Side-chain substitutions in a nanobody directed against PdtaR

The site on the putative transcriptional regulatory protein PdtaR from Rhodobacterales posed a mixed chemical problem. Leucine, proline and alanine offered greasy surface to cover, but they lay among charged side chains and exposed backbone groups that need polar partners once water is displaced. All structures were predicted, and all changes in binding were computed from them rather than measured.

Target sequence: MVSAQGDSRADDTRNTSRPTRVLVVEDEALIGMDLVMTLESWGYVADGPHKNCDQAISALTSFEPDIGILDVNLGRDKTSRPIATEMSRLEIPYLFLTGYSASQTAEDDVLRHAPLLGKPVNHMELRRALLDLVPDRSD

Starting nanobody: QVQLQESGGGLVQAGGSLRLSCAASGSTISGYNTTWYRQAPGKQREWVATMYMGGIILYASSVEGRFTLSRDNAKNTVYLQMNSLKPEDTAVYYCNLVRGNRDYWGQGTQVTVSS

This is the structural model for those sequences.
């Protein structure tokens, strides 16, 4: 009990809201781990990389993410559509990362509502997209 | 409120070109996924092309190589350049801006391609 609470970096700040929690779904381990480390360097709490939708869907309950970063292609004809569908149902915002074969995303009624960023990921574009996805942010 | 105004439609002979415009007011167009859809009478709405906030542009296979999306941030406008038009391109073309739960539509502009 005490150890989980007492060692927080926000140990003395009352006006700091809890860090945004980011779910990362990516089947390429080096890319996924690099993304997680980048997110943590920006002050996010990241969970992942999850290599498939089953792991990612389980994390919706156990991690309770605020935002998702979902690679469209998860290898061998699998996509992140199932986790995107579930996140949409739960009203949790997300964005997609993609390589060159993204046309299926644009035609999918579930996937068309989210930002799509190219790989390799531009840090400024990713950071801005994450800030724009926070539901309580006003423009 | 975000408002969208499509323009540039009209009647053109097969093989011709048109440029559609989608001008936004009330918000910056580059902060949205911008999509063109089209709908011919008696048919379901068909996706044509999307420019994503991240800069990726995707086209439906039926228009790839003939249609080009572009954006002019100073005019807050997205363009659809349509070349080598065919009678099957005849439809009302709609502009759509999407970001999360924000989903805005224009009124549409008619494109008619005569054979």
């Amino acid at each position: 009990m005490v150890s989980a609470q007492g060692d927080s970096r926000a140990d003395d700040t009352r006006n700091t809201s809890r860090p945004t929690r980011v779910l990362v779904v990516e089947d390429e381990a080096l890319i996924g781990m690099d993304l997680v480390m980048t997110l943590e360097s920006w002050g996010y709490v990241a969970d992942g990389p999850h290599k498939n939708c089953d792991q990612a869907i389980s994390a919706l309950t156990s991690f309770e993410p605020d935002i998702g970063i979902l690679d469209v292609n998860l290898g061998r004809d699998k996509t992140s559509r199932p986790i995107a569908t579930e996140m949409s149902r739960l009203e949790i915002p997300y964005l997609f990362l993609t390589g060159y074969s993204a046309s299926q995303t644009a035609e999918d009624d579930v996937l068309r509502h989210a930002p799509l960023l190219g790989k390799p990921v531009n840090h400024m574009e990713l950071r801005r997209a994450l800030l724009d996805l926070v539901p309580d942010r006003s423009d | 409120q975000v408002q969208l105004q499509e323009s540039g439609g009209g009647l053109v002979q097969a093989g011709g070109s048109l440029r559609l415009s989608c001008a936004a007011s009330g918000s910056t167009i580059s902060g949205y996924n911008t999509t063109w859809y089209r709908q011919a009478p008696g048919k379901q709405r068909e996706w044509v092309a999307t420019m994503y906030m991240g800069g990726i542009i995707l086209y439906a296979s039926s228009v790839e190589g003939r249609f080009t999306l572009s954006r002019d941030n100073a005019k807050n406008t997205v363009y659809l350049q349509m070349n080598s038009l065919k009678p099957e391109d005849t439809a009302v073309y709609y502009c759509n801006l999407v970001r999360g739960n924000r989903d805005y539509w224009g009124q549409g502009t008619q494109v008619t391609v005569s054979s």

Residues are numbered sequentially along each chain, without an antibody scheme. Initially, the binder's CDR2 lay against target Pro115 and the strand residues Leu116 and Leu117. Binder Asn33, Tyr37, Asn96 and Asp103 made polar contacts with target Arg112. Each candidate was compared with the baseline, the best design up to that point.

(1) The CDR3 pair G100L and D103L was a predicted gain for binding. Binder Leu100 kept the glycine's backbone hydrogen bond to target His113 and added packing on target Pro93, Tyr94 and Ala114. Binder Leu103 made no lasting contact. Target Arg112 lost its bonds to binder Asp103 and Asn96, but binder Trp47 and Tyr52 now packed against it. New nonpolar contact may have outweighed the lost salt bridge, although neither substitution was tested alone. Both were carried forward.

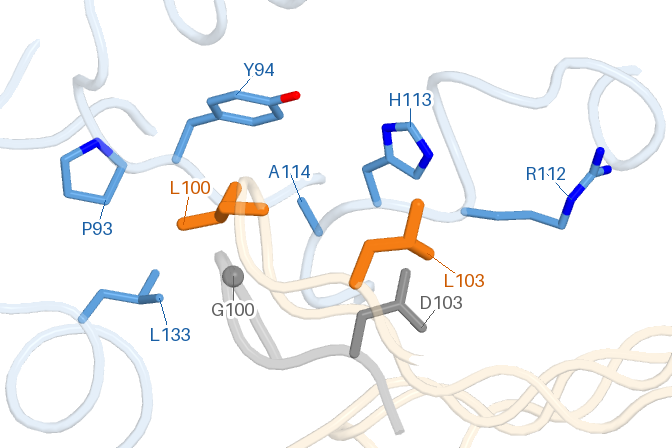
G100L and D103L near target Pro93, Tyr94, Arg112 and His113, with old side chains gray, new ones orange and target residues blue. The close-ups each come from a single predicted structure, whose polar contacts are dashed; only those that persist from model to model count as bonds in the text.

(2) Predicted binding after G54Y, in CDR2, was much stronger. The glycine had only grazed target Leu116 and Leu117. The tyrosine packed on target Pro115, Leu117, Arg128 and Ala129 and hydrogen-bonded to Asp132. A ring with a polar tip apparently suited this nonpolar patch edged by a carboxylate. The candidate became the baseline.

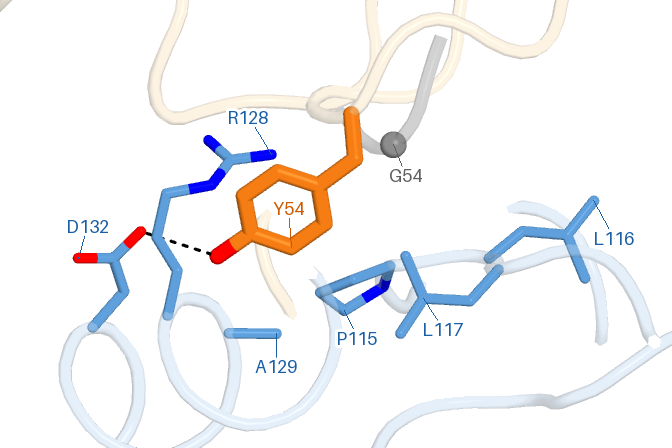
G54Y beside target Pro115, Leu117, Arg128, Ala129 and Asp132.

(3) Y52E with L58N, both in CDR2, appeared strongly unfavorable to modelled binding. Binder Tyr52 had packed on target Arg112 and Leu116 and hydrogen-bonded to the Leu111 backbone, while binder Leu58 had rested on target Ala106. The candidate could not be placed reliably. Putting polar groups against these largely nonpolar surfaces was a plausible cause, and the pair was discarded.

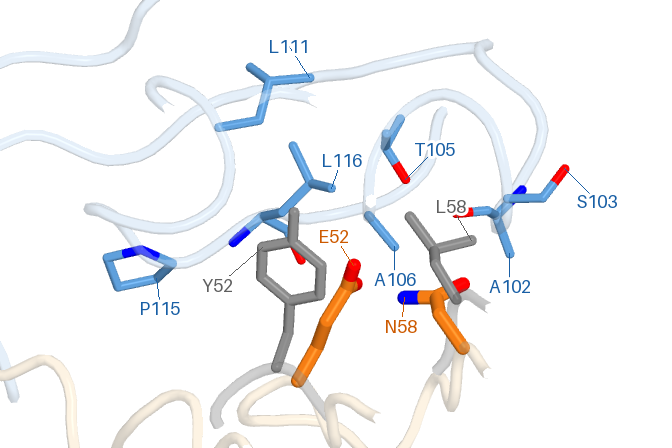
Y52E and L58N near target Ala106, Leu111 and Leu116.

(4) With Y52F alone, predicted affinity roughly matched the baseline. The phenylalanine lost the hydrogen bond to target Leu111 but packed on Leu111, Arg112 and Leu116, suggesting that the ring mattered more than the hydroxyl. Binder Tyr52 was retained.

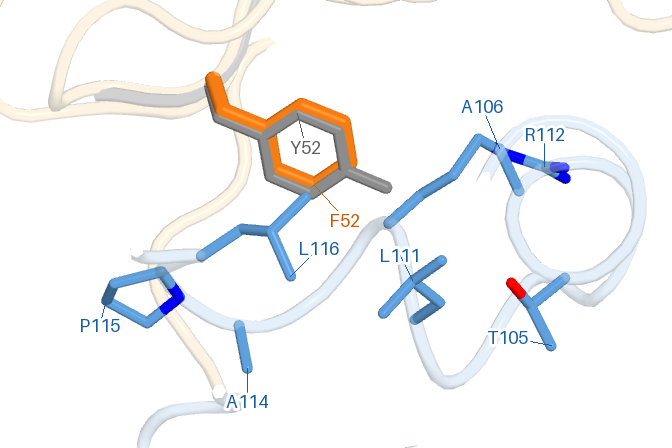
Y52F beside target Leu111, Arg112 and Leu116.

(5) I57L with L58A, in CDR2, was a computed gain for binding. Binder position 57 went from no stable contact to brushing target Ala102. At binder position 58, packing moved from target Ala106 to Ala102 and Ser103. Binder Trp47 and the Tyr59 backbone also reached target Ser103, although binder Leu100 lost its contacts with target Tyr94, His113 and Ala114. The smaller alanine may have let this helix approach more closely, but its effect was not isolated. Both entered the baseline.

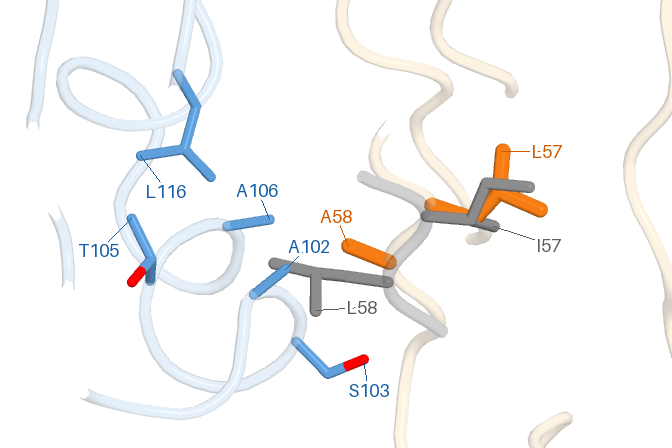
I57L and L58A near target Ala102, Ser103 and Ala106.

(6) Modelled binding after I56L in CDR2 and N101H in CDR3 was about the same. Binder Leu56 covered target Leu116 and Leu117, as the isoleucine had. Binder His101 exchanged a hydrogen bond to the target Ser88 backbone for packing on Ser88 and Glu91, perhaps an even trade. Neither was kept.

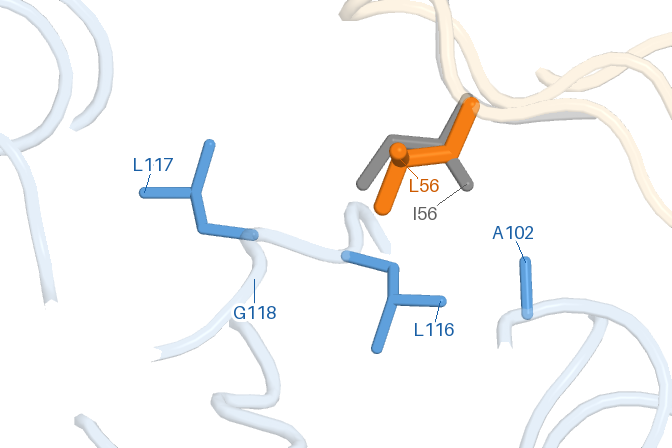
I56L beside target Leu116 and Leu117.

(7) L100I with L103Q, in CDR3, seemed inconsequential for predicted binding. Binder Ile100 kept the contact with target Pro93 and recovered those with Tyr94, His113 and Ala114. Binder Gln103 only skimmed target His113, where the leucine had made no stable contact. A salt bridge between binder Arg99 and target Asp132 disappeared, possibly offsetting the additions. The baseline stood.

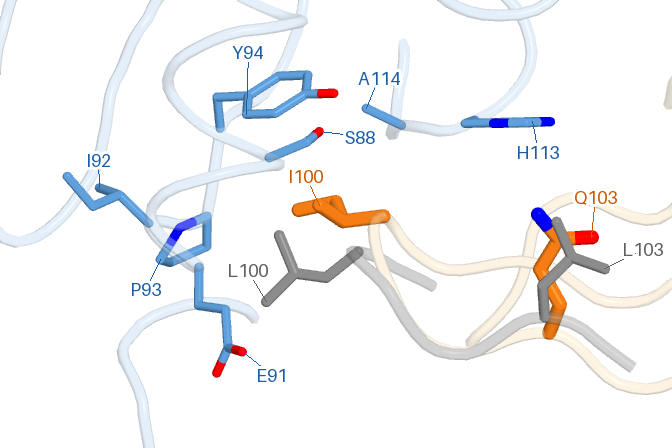
L100I and L103Q near target Pro93, Tyr94, His113 and Ala114.

(8) With N33R in CDR1 and I56L, predicted affinity fell far below the baseline. No credible complex emerged. Binder Asn33 had hydrogen-bonded to the backbone of target Arg112 and Ala114, and a long, positive side chain probably fitted poorly there. Because I56L had preserved strand packing in candidate 6, N33R was the likelier cause. The pair was dropped.

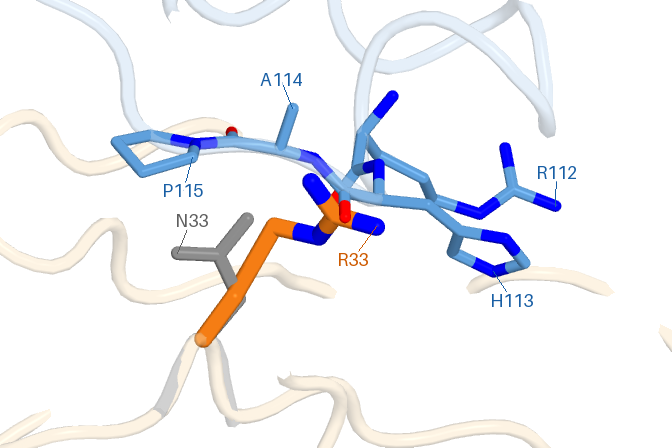
N33R laid onto the earlier design's pose, near target Arg112, His113 and Ala114.

(9) The CDR2 pair Y52F and Y59F was binding-neutral in the prediction. Binder Phe52 kept the packing on target Ala106, Arg112 and Leu116 without the hydrogen bond to Leu111. Binder position 59 bonded to target Ser103 through its backbone, which needed no hydroxyl. Binder Leu100 regained its earlier contacts without evident benefit, and the baseline was unchanged.

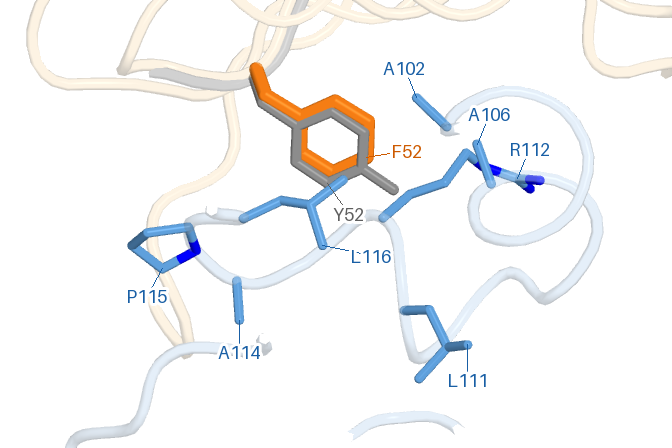
Y52F beside target Ala106, Leu111, Arg112 and Leu116.

(10) Computed binding after Y59F and L100F was essentially the same. The backbone bond from binder position 59 persisted. Binder Phe100 reached beyond target Pro93 to Tyr94, Ala114, Pro115 and Leu133, and bonded to the His113 backbone. However, binder Trp47 lost target Ser103 and binder Arg99 lost its salt bridge, which may have cancelled the broader packing. Neither substitution was adopted.

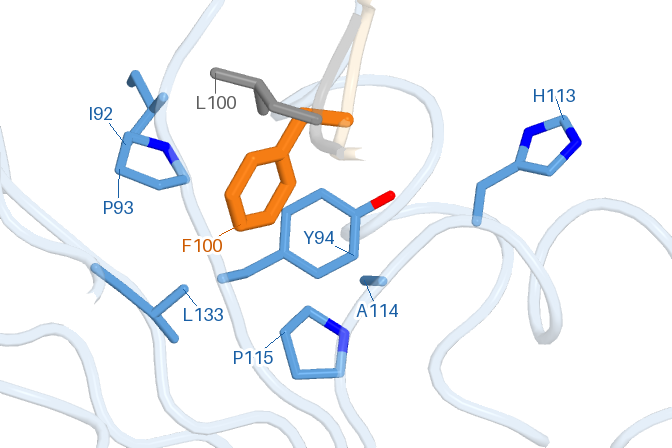
L100F among target Pro93, Tyr94, Ala114, Pro115 and Leu133.

(11) I56F with Y59G, in CDR2, appeared unfavorable to predicted binding. Binder Phe56 added target Ala102 and Gly118 to the existing strand contacts, and binder Gly59 kept the backbone bond, while binder Trp47 again lost target Ser103. These contacts did not explain the decline; crowding by the ring or loosening by the glycine was conceivable. Both were rejected.

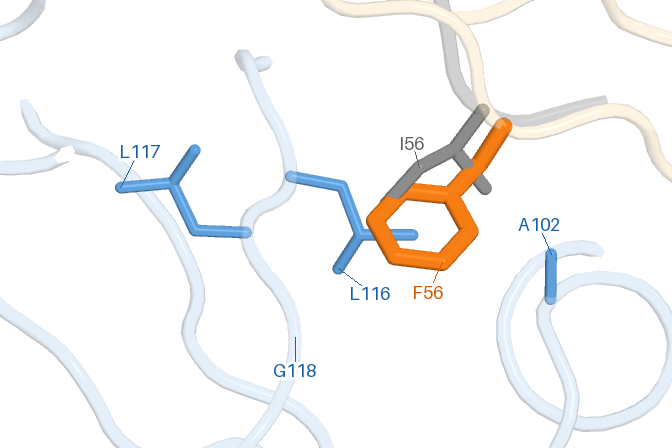
I56F beside target Ala102, Leu116, Leu117 and Gly118.

(12) With Y54N and A58T, in CDR2, modelled affinity dropped sharply relative to the baseline. The binder's position became uncertain. Asparagine probably could not replace a ring spanning target Pro115, Leu117 and Ala129, and threonine added a polar branch where alanine had met target Ala102 and Ser103. Either could have been responsible, and neither was kept.

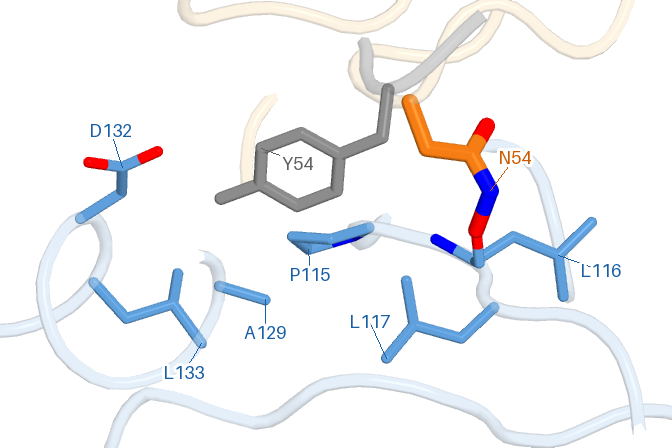
Y54N near target Pro115, Leu117, Ala129 and Asp132.

(13) Y52D with Y54F was a large predicted loss for binding. No dependable pose was obtained. Aspartate replaced the ring that had covered target Ala106, Arg112 and Leu116, while phenylalanine lacked the hydroxyl that had bonded to target Asp132. The resemblance to candidate 3 implicated the acid at binder position 52, leaving the hydroxyl's value unresolved. The baseline remained.

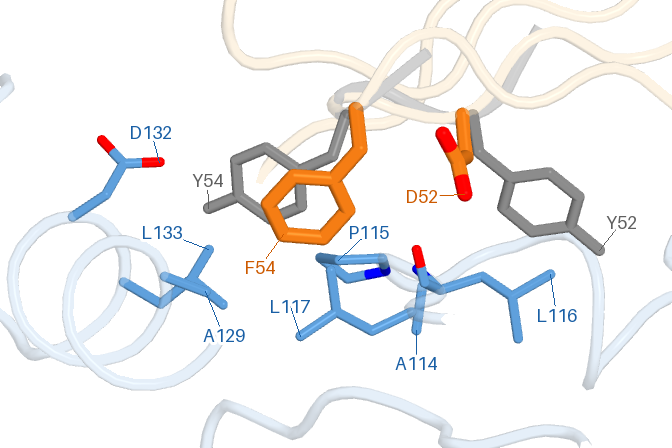
Y52D and Y54F laid onto the earlier design's pose, near target Pro115, Leu116, Leu117 and Asp132.

(14) Predicted binding after T35K in CDR1 and L100F was much weaker. Binder Thr35 had scarcely met target Arg112, whereas the lysine pressed against it and binder Tyr37 lost its packing there. Binder Phe100 behaved much as in candidate 10, so crowding or repulsion between the lysine and arginine was the likelier explanation. The candidate was set aside.

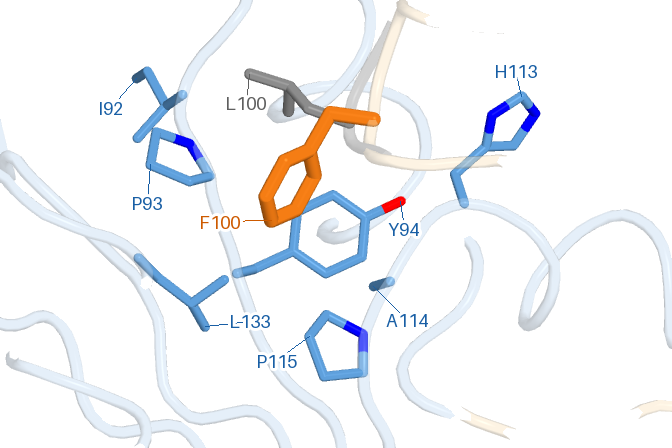
L100F near target Pro93, Tyr94, His113 and Leu133.

(15) T35Y with Y54L seemed highly unfavorable to computed binding. The complex could not be modelled with confidence. Tyrosine at binder position 35 may have crowded target Arg112, and leucine at binder position 54 offered neither the former ring nor a partner for target Asp132. Their effects could not be separated, and both were discarded.

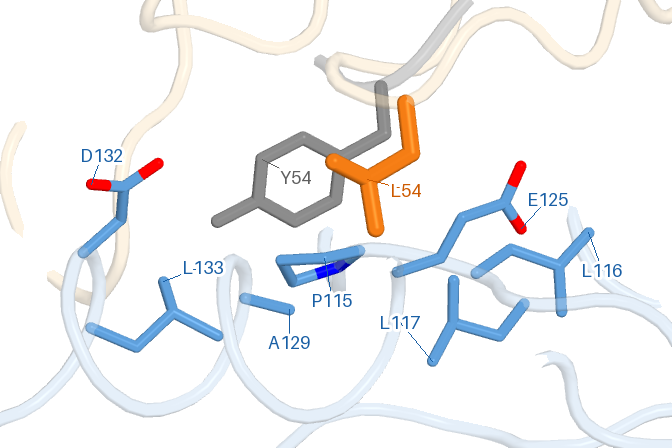
Y54L near target Pro115, Leu117, Ala129 and Asp132.

(16) With Y54W, predicted affinity decreased relative to the baseline. The tryptophan preserved the tyrosine's packing and its hydrogen bond to target Asp132, and added packing on Asp132 and Leu133. The contacts alone did not account for the loss, though the larger ring may have fitted less comfortably. Binder Tyr54 was retained.

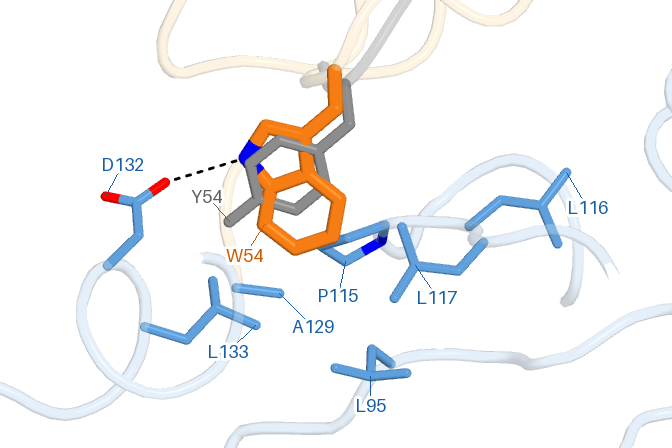
Y54W among target Pro115, Leu117, Ala129, Asp132 and Leu133.

The best design overall was candidate 5, carrying G54Y, I57L, L58A, G100L and D103L. Its interface was modelled with confidence, and its predicted binding was far stronger than that of the starting nanobody.

Final sequence: QVQLQESGGGLVQAGGSLRLSCAASGSTISGYNTTWYRQAPGKQREWVATMYMYGILAYASSVEGRFTLSRDNAKNTVYLQMNSLKPEDTAVYYCNLVRLNRLYWGQGTQVTVSS

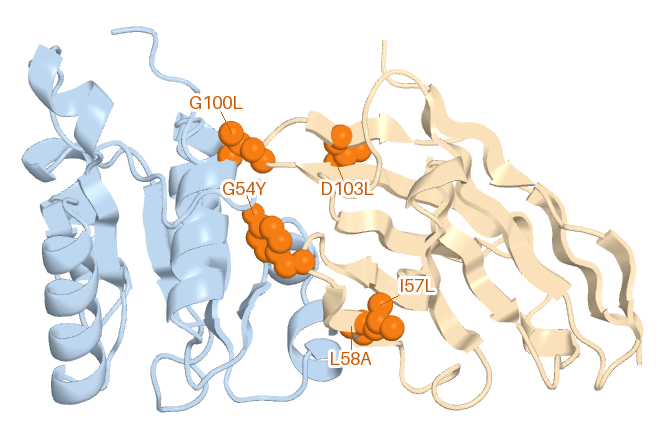
The final complex, with the target pale blue, the binder pale orange and side chains that differ from the start as orange spheres.

The predictions favored a largely nonpolar CDR2 over target Pro115, Leu116 and Leu117. The clearest preference was tyrosine at binder position 54, covering this patch while bonding to target Asp132. Binder position 52 suited tyrosine or phenylalanine, and position 56 isoleucine or leucine. On evidence from paired substitutions, alanine at binder position 58 suited the helix bearing target Ala102 and Ser103, and leucine, isoleucine or phenylalanine at binder position 100 suited target Pro93. Binder position 59 contacted the target through its backbone and accepted either tyrosine or phenylalanine.

Around target Arg112, the predictions favored keeping binder Asn33, Thr35, Tyr37 and Trp47, whereas the salt bridge from binder Asp103 appeared dispensable. They argued against tryptophan at binder position 54 and, less directly, against acids at 52 and large or positive side chains at 33 and 35. Added bulk was not favored merely because it touched more of the target.